Nanobody swaps against the Rho-binding antiterminator from Cyanobacteriota

Target sequence: MDDYYLVDCGFHDQLEALATLRQICQISYRTVTGEVVEVQDQIVDVYAANHADFLKLKNGTEIRLDRLISVNGNPTRLAS

Starting nanobody, numbered sequentially like the target: EVQLQASGGGFVQPGGSLRLSCAASGSTISNKIIGWFRQAPGKEREFVSAITPAEFNESYYADSVKGRFTISRDNSKNTVYLQMNSLRAEDTATYYCAPVLSKRYGYGYGYWGQGTQVTVSS

Structure prediction before any mutation:
């Protein structure tokens, strides 16, 4: 839970494409307290910080990639 | 480095159909996100459609083409298609295909190429 797990490179590429294409996505993720949240919003950036990767939504929310559950019905995949 | 070639454009009457092809060489595109874009004279290049690798099974469309255009992929031919139906005068543009690149390799689109002209007029 504290350790960051890399997501699959294909999944990561999909997120960057969605940010580039400015598409509204259905996103499911876990908060840091473990609560499951669903949102429909645009991904406006995908970036690296503090040895982890994040995405940023248009509404200002920032999500560590390994806390994503699914994007547009596609479950998050970890690299290993 | 992957090279993409758009083809299949032409002249068509309103209400007509065309199928564009985006053929890849140099490497496979089965694992790449491929987008179609268009630019009419005097306008900025705009997004038309994109398709993910088969494992993600997603297709995206600009609102202006939703319900009329269909993007598809044939990995055996290393090619992406754009089926354009119910064409309108406002669809007149040069159409380009490009890979959607990750931030690690520079955000944005790869090599644009020459594109293919689609002209919709009576």
């Amino acid at each position: 839970m504290d350790d960051y797990y890399l997501v699959d490179c294909g999944f990561h590429d999909q997120l960057e494409a969605l940010a580039t294409l400015r598409q509204i996505c259905q996103i499911s993720y876990r908060t840091v307290t473990g609560e499951v949240v669903e949102v429909q919003d645009q991904i406006v950036d995908v970036y690296a910080a503090n040895h982890a990767d994040f995405l940023k939504l248009k509404n200002g929310t920032e999500i560590r990639l390994d806390r994503l559950i699914s994007v547009n019905g596609n479950p998050t995949r970890l690299a290993s | 480095e992957v090279q993409l070639q758009a083809s299949g454009g032409g002249f068509v009457q309103p209400g007509g159909s065309l199928r564009l092809s985006c053929a890849a060489s140099g490497s496979t595109i089965s694992n790449k996100i491929i987008g179609w874009f268009r630019q009419a004279p005097g306008k900025e290049r705009e997004f038309v459609s994109a398709i993910t690798p088969a494992e993600f099974n997603e297709s995206y469309y600009a609102d202006s083409v939703k319900g009329r255009f269909t993007i598809s992929r044939d990995n055996s031919k290393n090619t992406v298609y754009l089926q354009m139906n119910s064409l309108r005068a406002e669809d007149t543009a040069t159409y380009y295909c490009a890979p959607v690149l990750s931030k690690r390799y520079g955000y944005g689109y790869g090599y644009w190429g020459q594109g293919t002209q689609v002209t919709v007029s009576s």

All structures and effects here come from computation, not from experiment.

1. The starting nanobody is the first baseline, the design to beat. Its CDR1 residue I33 rests against Q14 and A17 on a target helix. Is I33Y predicted to enhance binding? Result: No, it reduces predicted binding. The mutant cannot be placed reliably on the target, perhaps because a tyrosine ring is too large to fit against this helix.

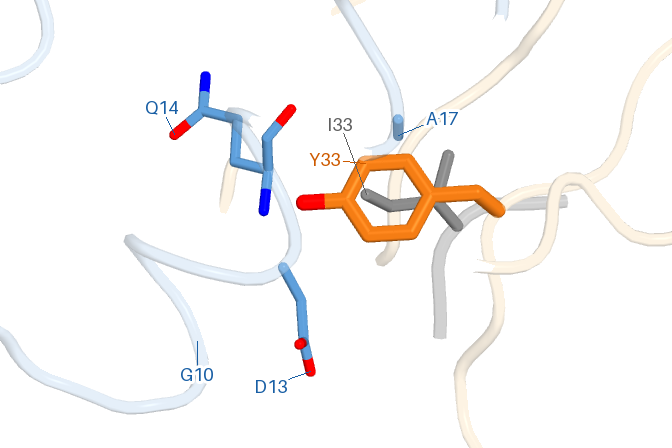
Close-up of I33Y near target G10, D13, Q14 and A17, with the old side chain gray, the new one orange and target residues blue. Throughout, dashed lines are the polar contacts of just the one model drawn; only those that persist from model to model count as bonds in the text.

2. In the binder's CDR3, R104 only grazes target E16. Is R104Y expected to be deleterious to binding? Result: Yes, deleterious. No dependable pose emerges. So faint a contact explains little, though a positive charge may be useful near this acidic stretch of the target.

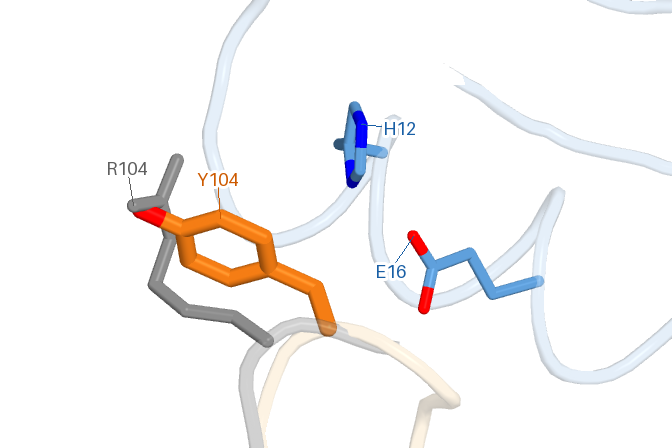
Close-up of R104Y with target H12 and E16.

3. Next door, binder K103 forms a salt bridge with target D45, a hydrogen bond to the backbone of target V46, and another from its own backbone to target E16. Does K103R impair modelled binding? Result: Yes, it is impaired on this baseline. The mutant's placement is uncertain, and since arginine keeps the charge, the contacts offer no clear explanation.

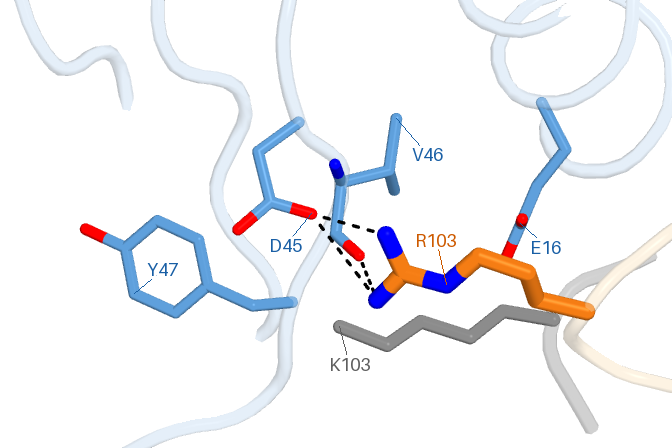
Close-up of K103R with target E16, D45, V46 and Y47.

4. G108, also in CDR3, brushes target T20. Is G108Y predicted to enhance binding? Result: No, it reduces predicted binding, and no convincing complex forms. The loop may need glycine's flexibility here, or may lack room for a large side chain.

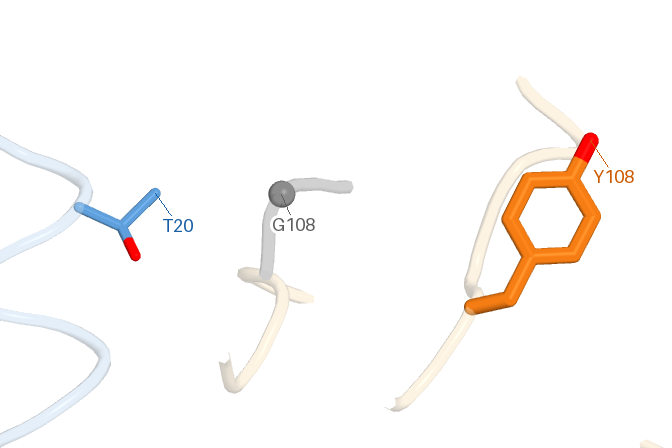
Close-up of G108Y with target T20, the mutant laid onto the earlier design's pose.

5. R104G removes the binder side chain that skims target E16. Is it expected to be deleterious? Result: Yes, deleterious, again without a trustworthy pose. Both a large and a tiny neutral replacement lose out, which suggests that arginine's charge matters more than its bulk.

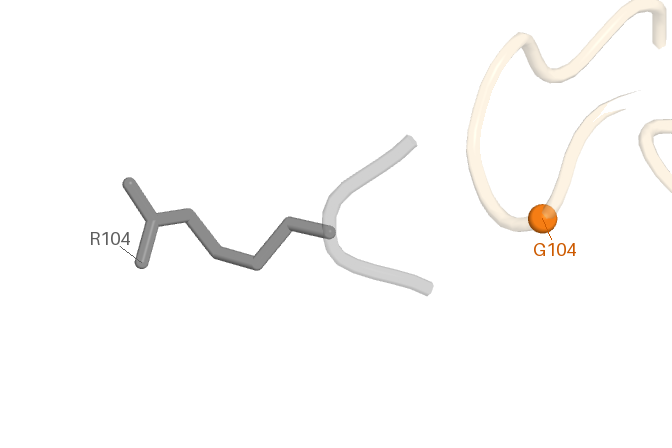
Close-up of R104G, the mutant laid onto the earlier design's pose, with no target residue near enough to draw.

6. S102 in CDR3 lies against target E16. Does S102R impair modelled binding? Result: Yes, it is impaired, and the pose is unresolved. Arginine looks like a natural partner for glutamate, but a long side chain may not fit where the loop runs close to the helix.

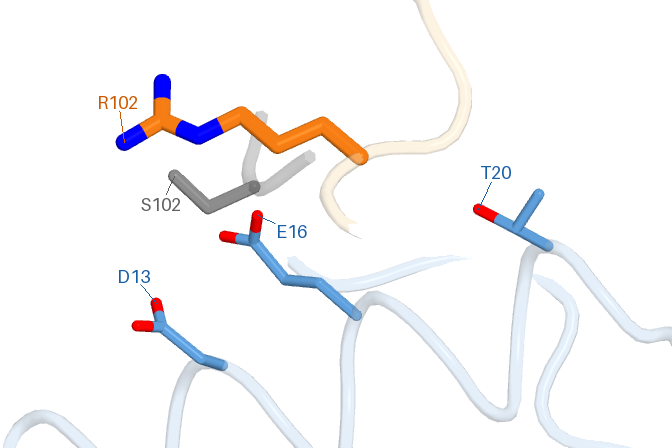
Close-up of S102R with target D13, E16 and T20.

7. E58 in CDR2 hydrogen-bonds to target N74, while Y107 in CDR3 leans on target E16 and bonds to the backbone of target V46. Is E58S/Y107G predicted to enhance binding? Result: Yes, it enhances predicted binding and becomes the baseline. Binder S58 keeps the bond to N74, G107 merely brushes target T20, and binder R104 gains a salt bridge with target D13. Removing the ring may let CDR3 settle differently, but neither swap can be credited alone.

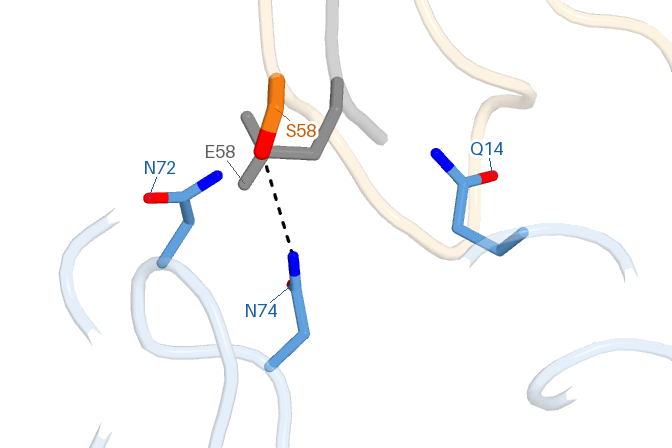
Close-up of E58S with target Q14, N72 and N74.

8. The binder's new G107 makes only that light contact with target T20. Is G107P expected to be deleterious? Result: Yes, deleterious, so glycine stays. Proline has no lasting contact with the target, and its rigid ring probably restricts the shapes CDR3 can adopt.

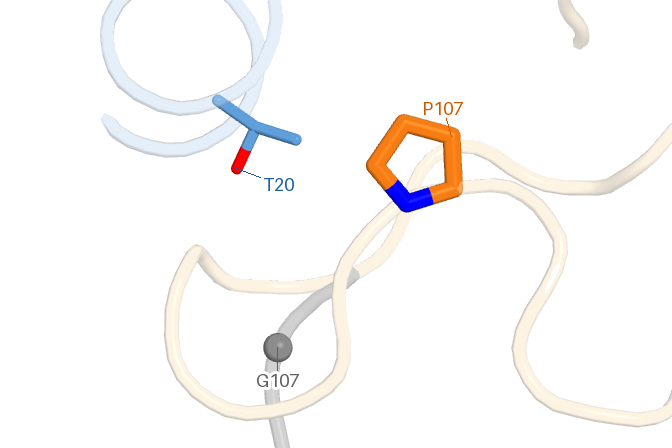
Close-up of G107P with target T20, the old binder laid onto the new pose.

9. Binder I33 still rests against target Q14 and A17. Does I33T impair modelled binding? Result: No, it improves it, and the swap is carried forward. Threonine keeps the A17 contact and hydrogen-bonds to Q14. Elsewhere, binder E55 forms a salt bridge with target R77, while binder L101 loses a backbone bond to target T20. A small polar side chain seems to suit this spot better than isoleucine or tyrosine.

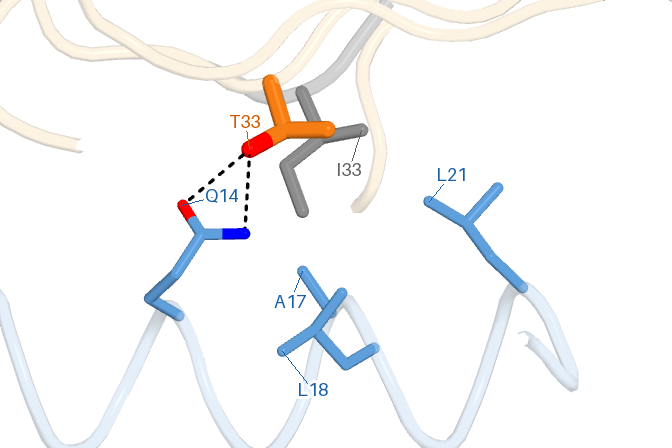
Close-up of I33T with target Q14, A17, L18 and L21.

10. F56 in CDR2 covers target G10, F11, Q14 and N74, and its backbone hydrogen-bonds to N74. Is F56V predicted to enhance binding? Result: No, it greatly reduces predicted binding. Valine touches only Q14 and N74, the backbone bond goes, and binder T33 loses its bond to Q14. New contacts from binder F37 to target L21 and binder Y60 to target N72 do not compensate. Glycine leaves an open patch on the target helix, which a flat ring probably fills far better than valine.

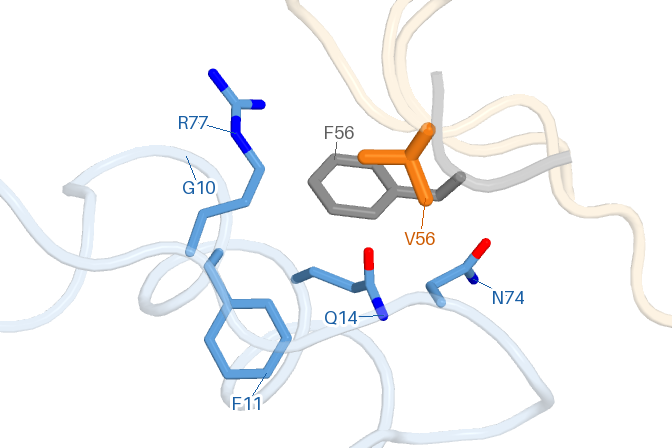
Close-up of F56V with target G10, F11, Q14, N74 and R77.

11. T52 in CDR2 presses against target Q14. Is T52S expected to be deleterious? Result: No, it is advantageous in the prediction and joins the baseline. Serine hardly reaches Q14 and no new contact appears, so the contacts do not explain the gain. Dropping a methyl group might ease crowding.

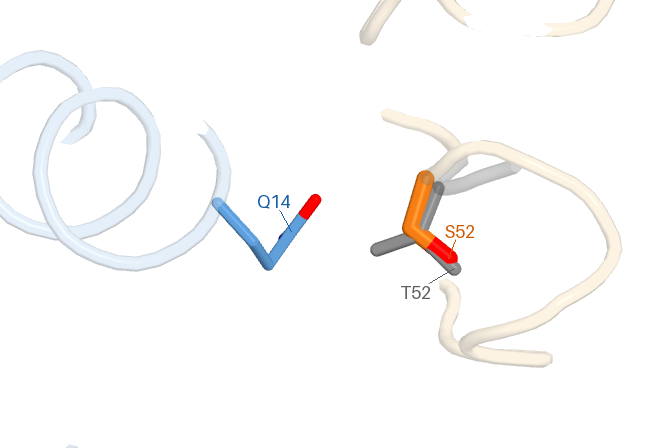
Close-up of T52S with target Q14.

12. Binder S102 now sits against target D13, which also forms the salt bridge with binder R104. Does S102R/R104I impair modelled binding? Result: Yes, it is impaired. R102 only skims target E16, and I104 has no consistent partner. Moving the positive charge two places along the loop apparently cannot replace the D13 bridge, though either swap could contribute to the loss.

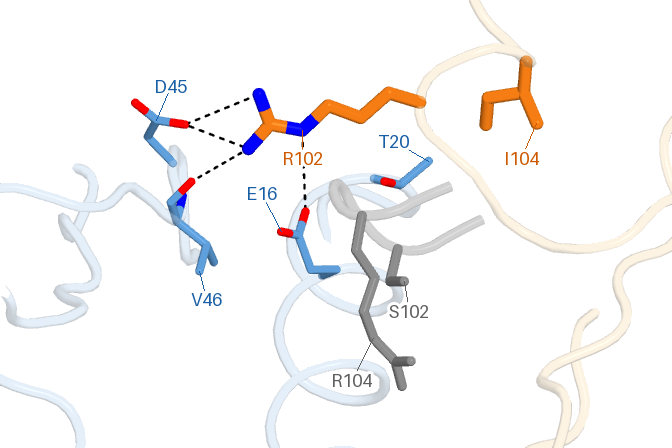
Close-up of S102R/R104I with target E16, T20, D45 and V46, the old binder laid onto the new pose.

13. Y109 in CDR3 lies against target T20 and hydrogen-bonds to its backbone. Is Y109A predicted to enhance binding? Result: No, predicted binding falls sharply. Alanine loses touch with the target, binder S102 and R104 both let go of target D13, and binder K103 loses its bond to target V46. The tyrosine probably braces the whole loop.

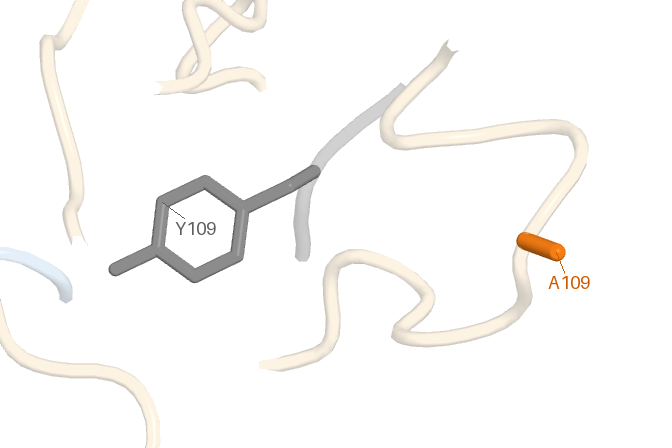
Close-up of Y109A, the old binder laid onto the new pose, with no target residue near enough to draw.

14. Binder K103 engages target E16, D45 and the backbone of V46. Is K103D expected to be deleterious? Result: Yes, deleterious. Aspartate gives up all three for target T20, touching it and making a backbone hydrogen bond. Binder L101 also bonds to T20, S102 shifts from target D13 to E16, and R104 loses its salt bridge. Repulsion from the target's acidic residues likely displaces the loop.

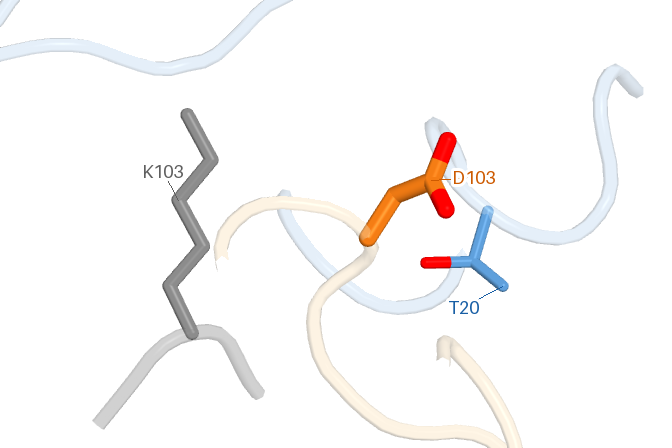
Close-up of K103D with target T20, the old binder laid onto the new pose.

15. In CDR3, S102 contacts target D13 and G108 lightly meets target T20. Does S102N/G108Q impair modelled binding? Result: Yes, it is severely impaired. N102 hydrogen-bonds to D13 and touches target E16, Q108 still only grazes T20, and binder K103 loses its packing against E16. These contacts do not account for so large a drop. Larger side chains may strain the loop, but the two swaps cannot be separated.

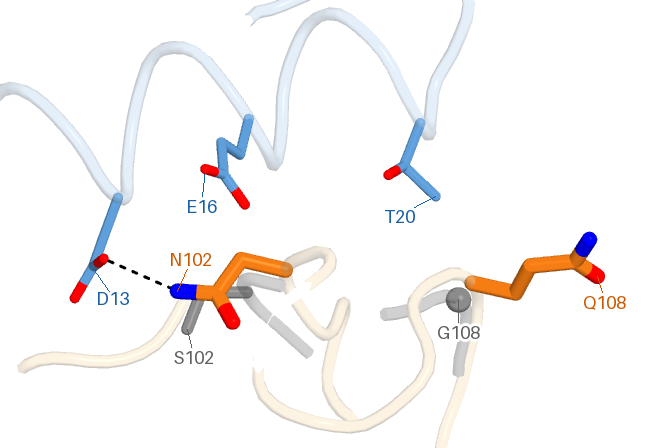
Close-up of S102N/G108Q with target D13, E16 and T20.

16. P53 in CDR2 just reaches target Q14, and R104 in CDR3 pairs with target D13. Is P53T/R104H predicted to enhance binding? Result: No, it greatly reduces predicted binding. Neither new residue holds a target contact. Binder E55 gains packing against target R77, but binder T33, F56 and S102 lose, respectively, the bond to target Q14, the backbone bond to N74 and the contact with D13. Histidine, shorter and mostly uncharged, is a plausible culprit, although P53T may share the blame.

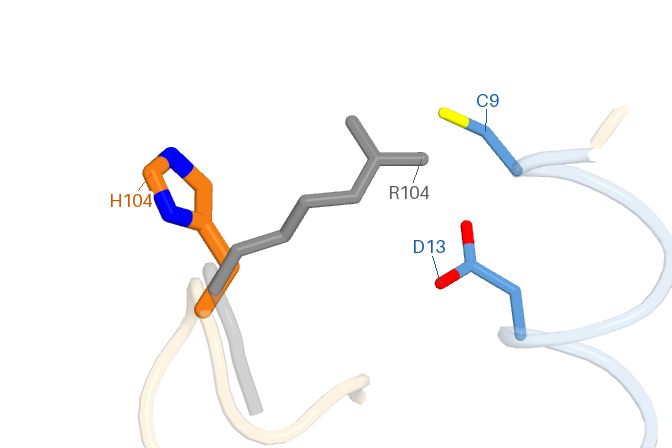
Close-up of R104H with target C9 and D13.

17. In CDR2, P53 grazes target Q14, and S58 now only brushes target N72 and N74. Is P53A/S58E expected to be deleterious? Result: No, it is advantageous in the prediction and becomes the baseline. A53 remains marginal, while the restored E58 hydrogen-bonds to Q14, N72 and N74 and rests against N72. Binder Y60 trades its N72 bond for one to Q14 and touches target L21, and binder S102 bonds to target D13. Binder T33 loses its Q14 bond, and binder F47 its contact with target Q23. Glutamate's reach to three amide residues may explain the gain, but P53A could also help by relaxing the loop.

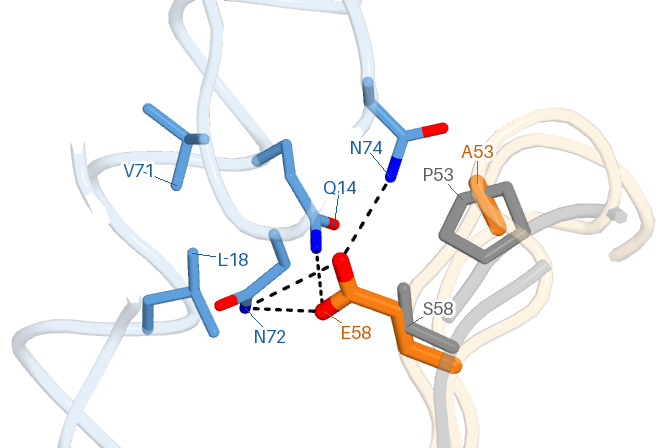
Close-up of P53A/S58E with target Q14, L18, V71, N72 and N74.

18. On this baseline, binder K103 still holds target E16, D45 and V46. Does K103R impair modelled binding here? Result: No, it is left essentially intact, and with no gain, lysine stays. Arginine keeps the salt bridge and both hydrogen bonds, losing only the packing against E16. The same swap hurt the starting design, so tolerance for it seems to depend on the rest of the binder.

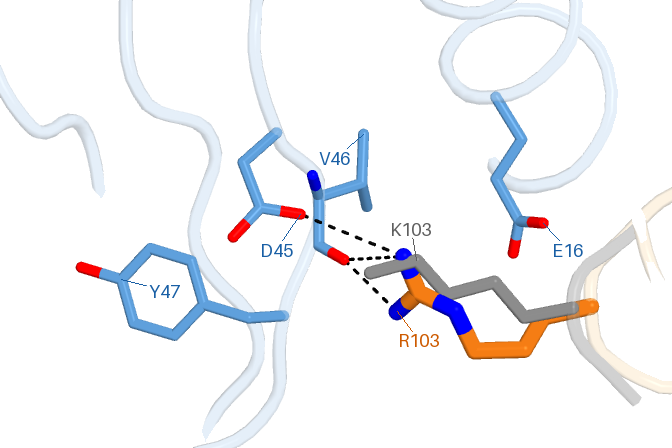
Close-up of K103R with target E16, D45, V46 and Y47.

19. Binder E58 hydrogen-bonds to target Q14, N72 and N74. Is E58Q predicted to enhance binding? Result: No, it reduces predicted binding. Glutamine stays against N72 and bonds only to its backbone. Binder Y60 loses its Q14 bond and its contact with target L21, which binder Y109 now touches. With two accepting oxygens, a carboxylate probably serves this cluster of amides better than another amide does.

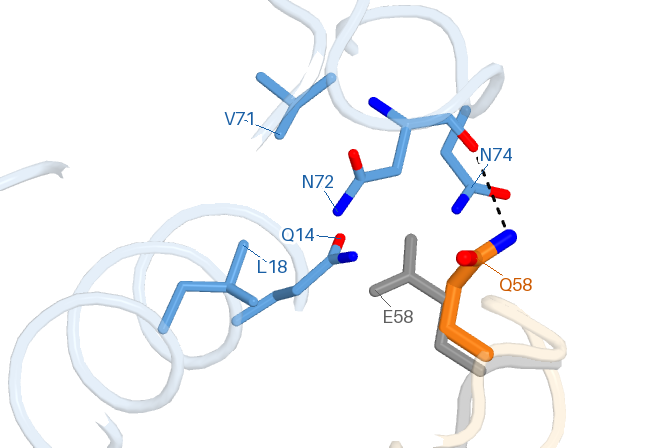
Close-up of E58Q with target Q14, L18, V71, N72 and N74.

The best design overall is mutant 17, which carries I33T/T52S/P53A/Y107G, with position 58 back at its original glutamate. It is predicted to bind far better than the start, and its interface is modelled with confidence.

Final nanobody: EVQLQASGGGFVQPGGSLRLSCAASGSTISNKTIGWFRQAPGKEREFVSAISAAEFNESYYADSVKGRFTISRDNSKNTVYLQMNSLRAEDTATYYCAPVLSKRYGGGYGYWGQGTQVTVSS

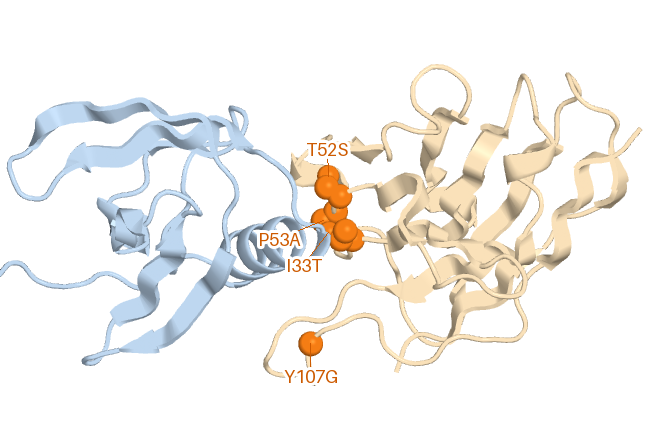
The whole final complex, with the target pale blue, the binder pale orange and the side chains that differ from the start as orange spheres.

The predictions favor a binder that covers the target helix running from G10 to L21. Its nonpolar parts call for an aromatic ring at binder position 56, over target G10 and F11, and a tyrosine at 109, against target T20. Shrinking either is very costly in the models. Binder F47, A50, Y60 and V100 gather around target L21, though none was swapped.

The target's acidic residues favor well-placed positive charges: lysine at binder 103 for D45, with arginine tolerated only in the improved design, and arginine at 104 for D13. The target's Q14, N72 and N74 favor glutamate over glutamine at binder 58. Binder E55 pairs with target R77 but also sits near the like-charged D8.

Elsewhere the predictions favor small side chains on the binder: threonine at 33, serine at 52 and 102, and glycine at 108. Alanine at 53 and glycine at 107 also belong to the best design, though each arrived with a second swap. They disfavor bulk at 33, 102 and 108, proline at 107, an acid at 103, and loss of the charge at 104.